Target, an archaeal DUF424 family protein: MDNILIRVHESYRWVVAVCDTDVFGRKLVDSGVGSRQSAVEGQEGESRRVLDVSGDFFKGEEFNEIEARGEIVRCANEDATFNFVGKDSVELAKELGIVKDEGVMEIEGVPVALVLL

Starting binder, a nanobody (VHH): EVQLVESGGGLVQPGGSLRLSCTTSTSLSSLDELGWYRQAPGKQRELVASITRDGTTNYADSMKGRFTISRDNARNTVFLEMNNLTTEDTAVYYCNAALEIAPPLYILYWGQGTQVTVSS

The site centres on a target strand running from Ser47 to Asp52, flanked by the Glu44 to Glu46 loop, the helical residues Phe57 and Phe58, and the C-terminal stretch from Leu114 to Leu117. The binder lays its CDR3 loop along this strand, and its Pro104, Tyr106, Leu108 and framework Trp110 form backbone hydrogen bonds with the target's Asp52, Val50, Arg48 and Glu46, respectively. Numbering is sequential along each chain and follows no antibody scheme. All structures and binding effects here are model predictions, and experiments might show otherwise.

## Variant 1: positions 103, 104 and 107

After the CDR3 replacements proline 103 to valine, proline 104 to glutamate and isoleucine 107 to proline, predicted affinity is lower than in the starting design. The original prolines rest on the target's Phe57, with Pro104 also reaching Leu51 and Phe58, while Ile107 only grazes the strand. The variant has no reliable binding geometry. A charge facing this hydrophobic patch and a proline within the paired segment are both plausible liabilities.

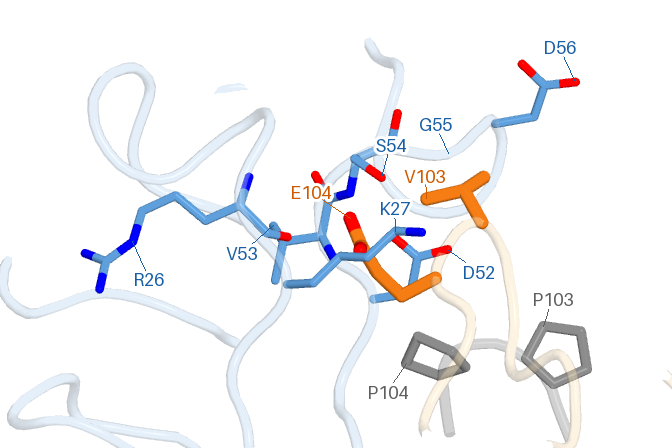
Proline 103 to valine and proline 104 to glutamate, overlaid on the earlier pose near the target's Asp52 to Asp56, with old side chains gray, new ones orange and target residues blue. Each close-up shows one of several predicted models, with close polar atoms joined by dashes; the discussion ignores those that don't recur across predictions.

## Variant 2: positions 103, 104 and 105

With proline 103 to glycine, proline 104 to isoleucine and leucine 105 to isoleucine, the binder is expected to lose affinity. Leu105 originally sits against the target's Leu51 and Leu114, but the altered loop cannot be placed with confidence. Both incoming isoleucines are nonpolar, so shape or loop conformation may matter as much as hydrophobicity.

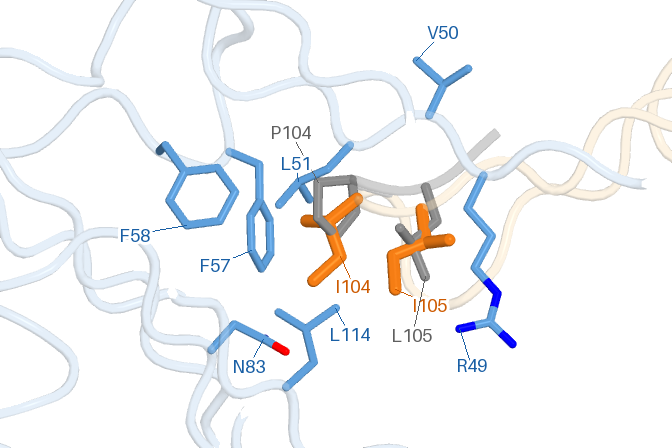
Proline 104 to isoleucine and leucine 105 to isoleucine, near the target's Leu51, Phe57, Phe58 and Leu114.

## Variant 3: positions 106, 107 and 108

Against the same baseline, tyrosine 106 to phenylalanine, isoleucine 107 to threonine and leucine 108 to asparagine together lower predicted affinity. Tyr106 and Leu108 both lean on the target's Val50, and Tyr106 also meets Asp52. No dependable pose remains. Asparagine offers Val50 less nonpolar surface, though its effect cannot be separated from the others.

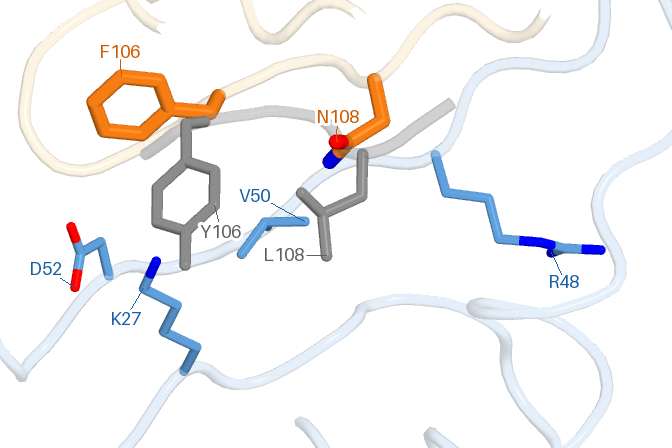
Tyrosine 106 to phenylalanine and leucine 108 to asparagine, beside the target's Arg48, Val50 and Asp52.

## Variant 4: position 108

Taken alone, leucine 108 to glutamate is predicted to give tighter binding. Glu108 keeps both the backbone hydrogen bond to the target's Arg48 and the contact with Val50. It also lies against the Arg48 side chain and forms a salt bridge with it, which probably explains the gain. This variant becomes the best design so far.

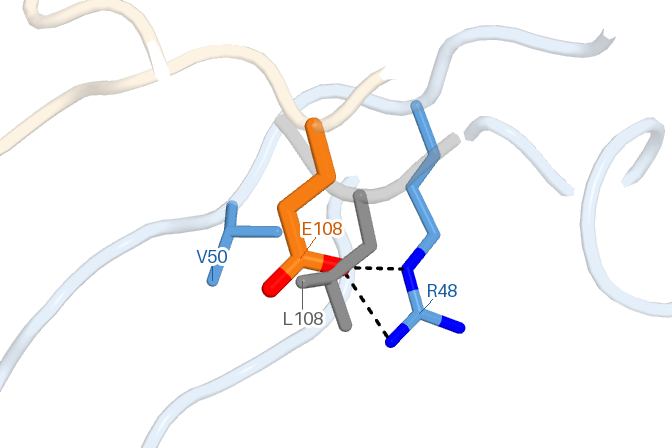
Leucine 108 to glutamate, beside the target's Arg48 and Val50.

## Variant 5: position 54

The aspartate 54 to glycine variant, built from the Glu108 design, is modelled as neither stronger nor weaker. This CDR2 position makes no lasting contact with the target in either form, and the replacement is not kept.

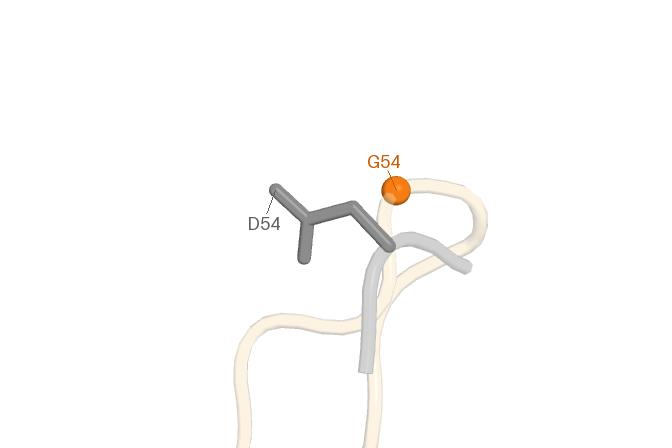
Aspartate 54 to glycine, with no target residue close enough to be drawn.

## Variant 6: positions 105 and 109

Predicted affinity following leucine 105 to tyrosine and tyrosine 109 to arginine turns out lower. The original residues touch the target's Leu51 and Leu114, and Ser47, respectively; the variant's placement is uncertain. Tyrosine may fit poorly between the leucines, or arginine may be unwelcome near the target's Arg48.

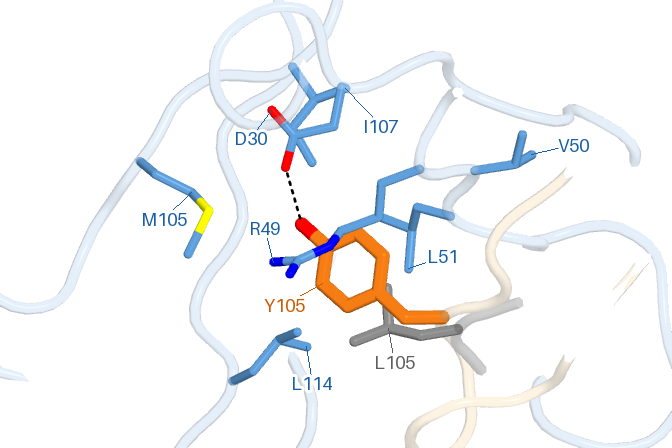
Leucine 105 to tyrosine, near the target's Leu51, Met105, Ile107 and Leu114.

## Variant 7: positions 103 and 108

After proline 103 to phenylalanine and glutamate 108 to methionine, the binder shows a large computed loss in affinity. No trustworthy pose emerges. Methionine cannot form the salt bridge with the target's Arg48, and a bulky ring replacing the compact proline beside the target's Phe57 may add to the cost.

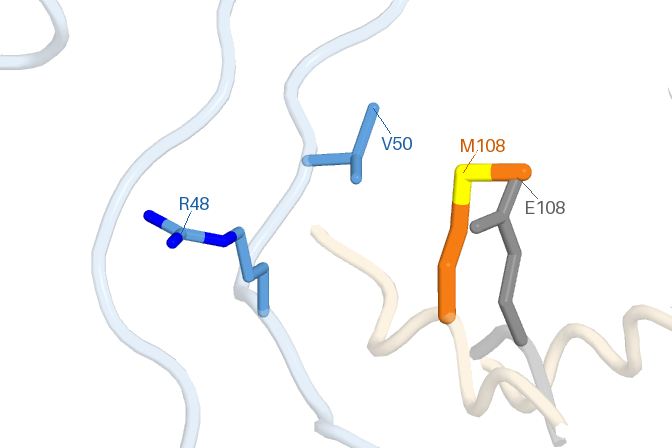
Glutamate 108 to methionine, beside the target's Arg48 and Val50.

## Variant 8: positions 57 and 104

Relative to the best design so far, threonine 57 to isoleucine and proline 104 to glycine greatly raise predicted affinity. The binder's position 57, in CDR2, stays clear of the target. Gly104 retains the backbone bond to Asp52 but gives up proline's contacts with Leu51, Phe57 and Phe58, and Tyr106 loses its packing against Val50 and Asp52.

In exchange, the loop engages the target's C-terminus: the binder's Glu100 meets Leu117, Ile101 makes a backbone hydrogen bond with that residue, and Ala102 settles on Leu114. Glycine's flexibility plausibly permits this rearrangement, although neither replacement is tested alone. Both are carried forward.

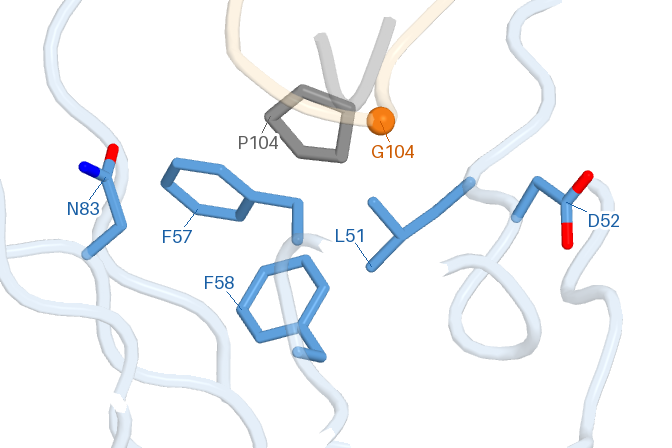
Proline 104 to glycine, near the target's Leu51, Asp52, Phe57 and Phe58.

## Variant 9: position 103

On its own, proline 103 to valine is expected to bind about as tightly as the best design so far. Pro103 now touches the target's Phe57, Asn83 and Leu117, whereas valine keeps only Phe57. A compact nonpolar group against that ring appears sufficient. Proline is retained.

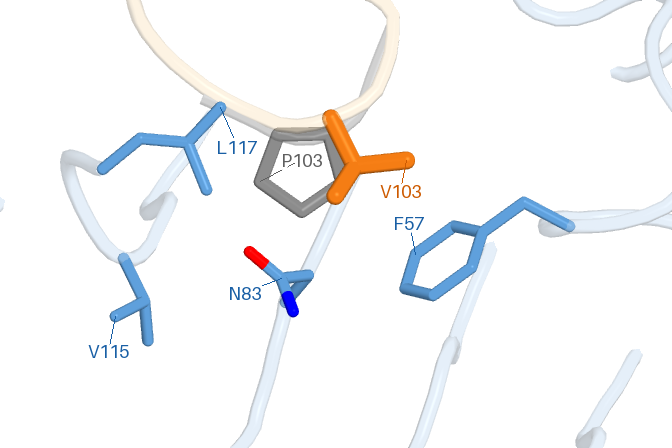
Proline 103 to valine, near the target's Phe57, Asn83 and Leu117.

## Variant 10: position 32

The aspartate 32 to asparagine variant is predicted to be an equally strong binder. Neither residue at this CDR1 position holds a contact with the target. The binder's Glu108 packs more consistently against Arg48, without evident benefit, and the replacement is set aside.

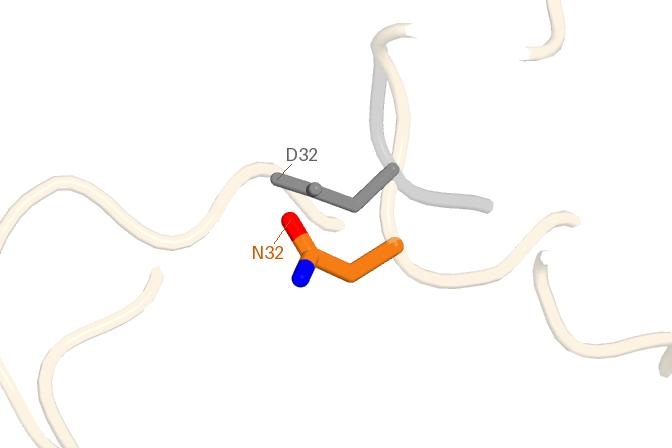
Aspartate 32 to asparagine, too far from the target for any of its residues to appear.

## Variant 11: positions 100, 102 and 105

Following glutamate 100 to aspartate, alanine 102 to arginine and leucine 105 to arginine, computed affinity is much lower. All three original residues lie against target leucines: Glu100 on Leu117, Ala102 on Leu114 and Leu116, and Leu105 on Leu51 and Leu114. The variant finds no convincing pose, perhaps because two long, charged side chains suit this oily surface poorly.

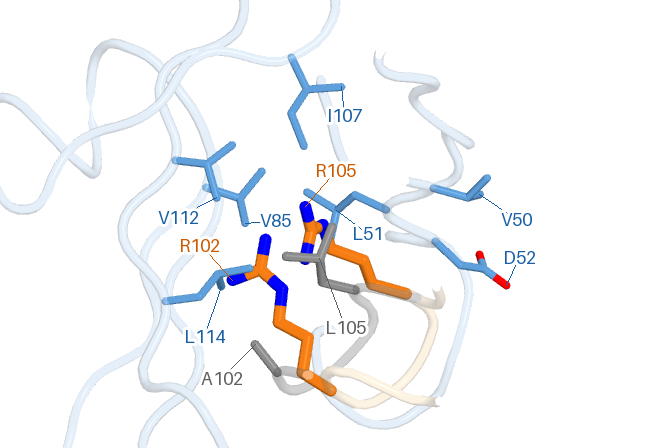
Alanine 102 to arginine and leucine 105 to arginine, overlaid on the earlier pose near the target's Leu51, Ile107 and Leu114.

## Variant 12: position 102

After alanine 102 to methionine, the binder is expected to suffer a large loss in affinity. Met102 still touches the target's Leu114 but no longer Leu116. Its neighbours also let go: Glu100 and Ile101 lose their contact and backbone bond with Leu117, and Pro103 leaves Asn83. Since methionine is nonpolar, size is the likely problem, with alanine letting the loop approach closely.

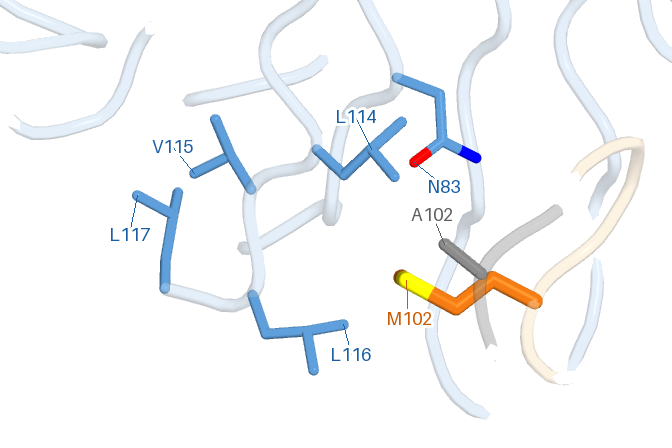
Alanine 102 to methionine, beside the target's Asn83 and Leu114 to Leu117.

## Variant 13: positions 103, 106 and 109

Compared with the best design so far, proline 103 to serine, tyrosine 106 to leucine and tyrosine 109 to arginine sharply lower predicted affinity. Ser103 keeps the target's Phe57 but loses Asn83 and Leu117. Leu106 preserves the backbone bond to Val50, while Arg109 only brushes Glu46 and Ser47, where tyrosine sat firmly on Ser47. Looser packing at both ends of the segment may be responsible.

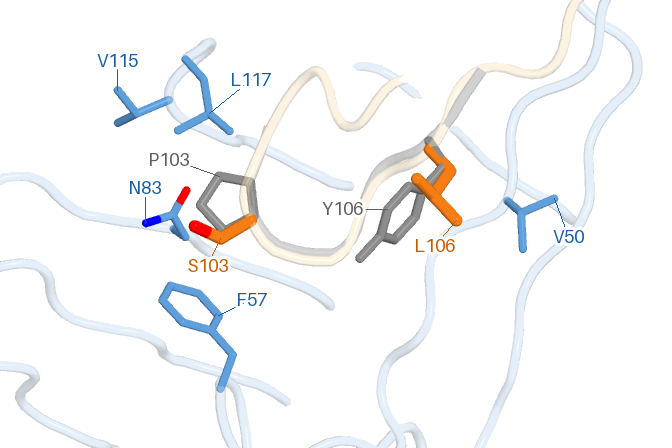
Proline 103 to serine and tyrosine 106 to leucine, near the target's Val50, Phe57, Asn83 and Leu117.

## Variant 14: positions 53, 98 and 100

The variant combining arginine 53 to lysine, alanine 98 to isoleucine and glutamate 100 to leucine is predicted to bind more tightly. Positions 53, in CDR2, and 98, in CDR3, have no stable target contact before or after, and Leu100 only skims Leu117, which glutamate packed against. The additions lie elsewhere: the binder's Ile101 and Leu105 reach the target's Arg49, and Tyr106 returns to Val50. This suggests an indirect effect on loop shape, attributable to no single replacement. All three are carried forward.

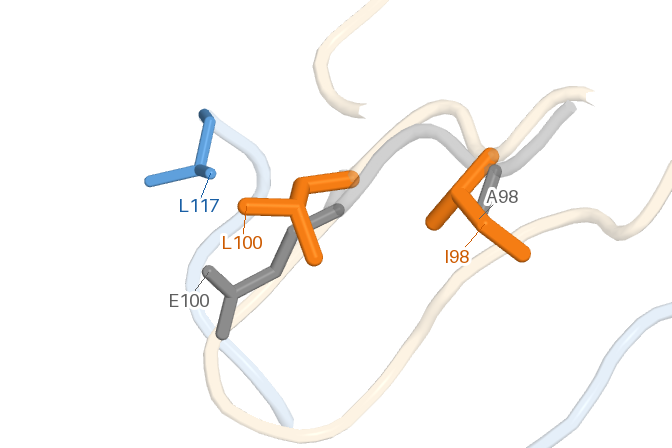
Alanine 98 to isoleucine and glutamate 100 to leucine, with the target's Leu117.

## Variant 15: positions 104, 105 and 109

The variant with glycine 104 to lysine, leucine 105 to asparagine and tyrosine 109 to phenylalanine is modelled as a much weaker binder. Its position on the target is unresolved. Lysine adds bulk and charge where glycine bonds to Asp52, and asparagine is a poor substitute for leucine against Arg49, Leu51 and Leu114. Either could matter, as could losing the tyrosine hydroxyl near Ser47.

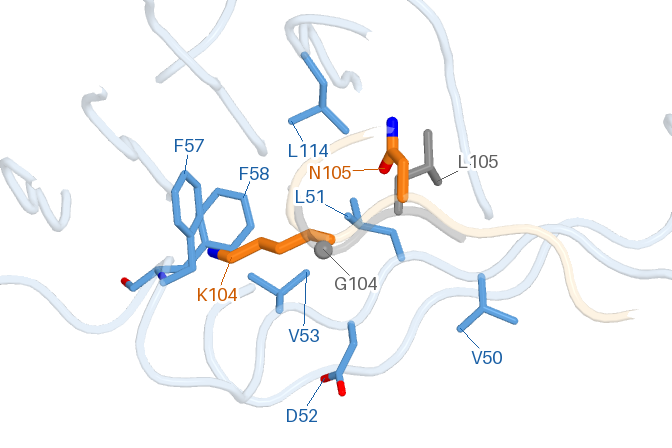
Glycine 104 to lysine and leucine 105 to asparagine, overlaid on the earlier pose near the target's Leu51, Asp52, Phe57 and Leu114.

## Variant 16: positions 103 and 106

Predicted affinity following proline 103 to serine and tyrosine 106 to leucine turns out lower. Leu106 keeps tyrosine's bond and packing with the target's Val50, but Ser103 loses Asn83, and the binder's Ile101 and Leu105 withdraw from Arg49. The drop is smaller than in variant 13, hinting that Arg109 contributed there, although the parent designs differ.

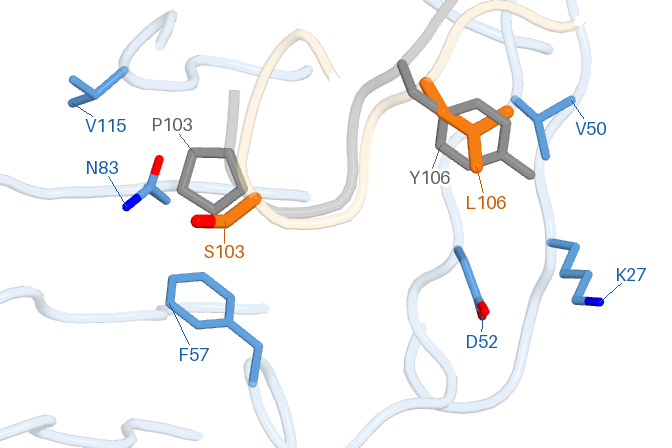
Proline 103 to serine and tyrosine 106 to leucine, near the target's Val50, Asp52, Phe57 and Asn83.

## Variant 17: positions 104 and 105

After glycine 104 to alanine and leucine 105 to arginine, the binder shows a computed loss in affinity. Ala104 keeps the Asp52 bond and adds contacts with the target's Phe57 and Phe58. Arg105 stays on Leu51 and Leu114 but leaves Arg49, which the binder's Ile107 now touches. Ile101 loses Arg49 and its bond to Leu117, and Ala102 loses Leu114. As with proline, a side chain at 104 coincides with a poorer hold on the C-terminus, though the arginine may share responsibility.

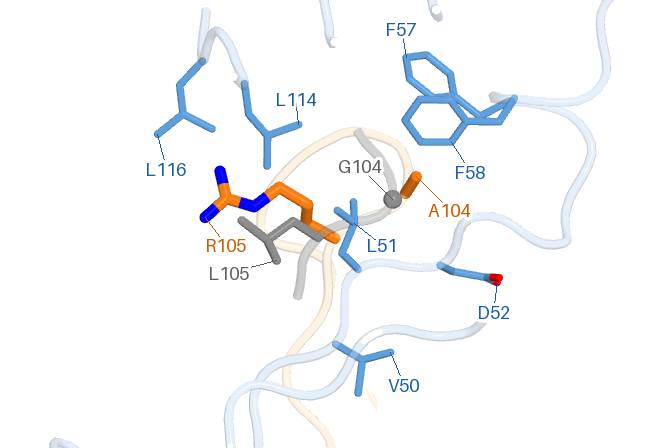
Glycine 104 to alanine and leucine 105 to arginine, near the target's Leu51, Phe57, Phe58 and Leu114.

## The resulting design and what the target favors

The best design overall is variant 14, which carries Lys53, Ile57, Ile98, Leu100, Gly104 and Glu108. It is predicted to bind far more strongly than the starting nanobody, with moderate confidence in the modelled interface.

Final sequence: EVQLVESGGGLVQPGGSLRLSCTTSTSLSSLDELGWYRQAPGKQRELVASITKDGTINYADSMKGRFTISRDNARNTVFLEMNNLTTEDTAVYYCNAILLIAPGLYIEYWGQGTQVTVSS

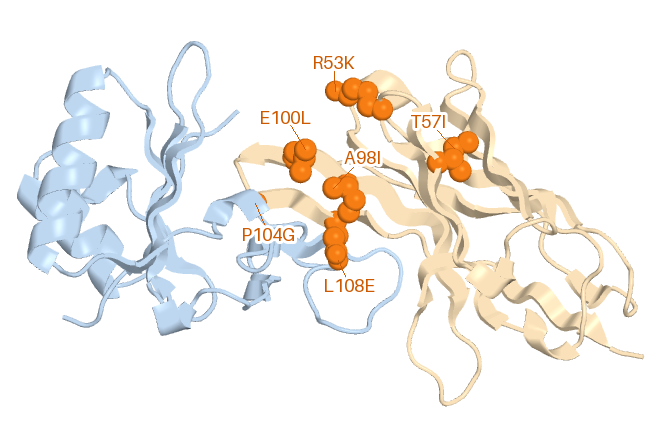
The final complex, with the target pale blue, the binder pale orange and side chains that differ from the start as orange spheres.

The predictions favor an extended CDR3 held by backbone hydrogen bonds, from binder positions 104, 106, 108 and 110 to the target's Asp52, Val50, Arg48 and Glu46, and from Ile101 to Leu117. The clearest side-chain preferences are glutamate at 108, pairing with Arg48, and a small residue at 102, where alanine fits against Leu114 and Leu116. Glycine at 104 also appears favorable, though it is never introduced alone.

Position 103 accepts compact proline or valine against Phe57. Leucine at 105, facing Arg49, Leu51 and Leu114, and the tyrosines at 106 and 109, facing Val50 and Ser47, seem worth keeping: every variant altering them has lower predicted affinity, but always alongside other replacements. The models argue against bulk at 102 and, more tentatively, against charged side chains at 104 and 105 or removal of the acid at 108.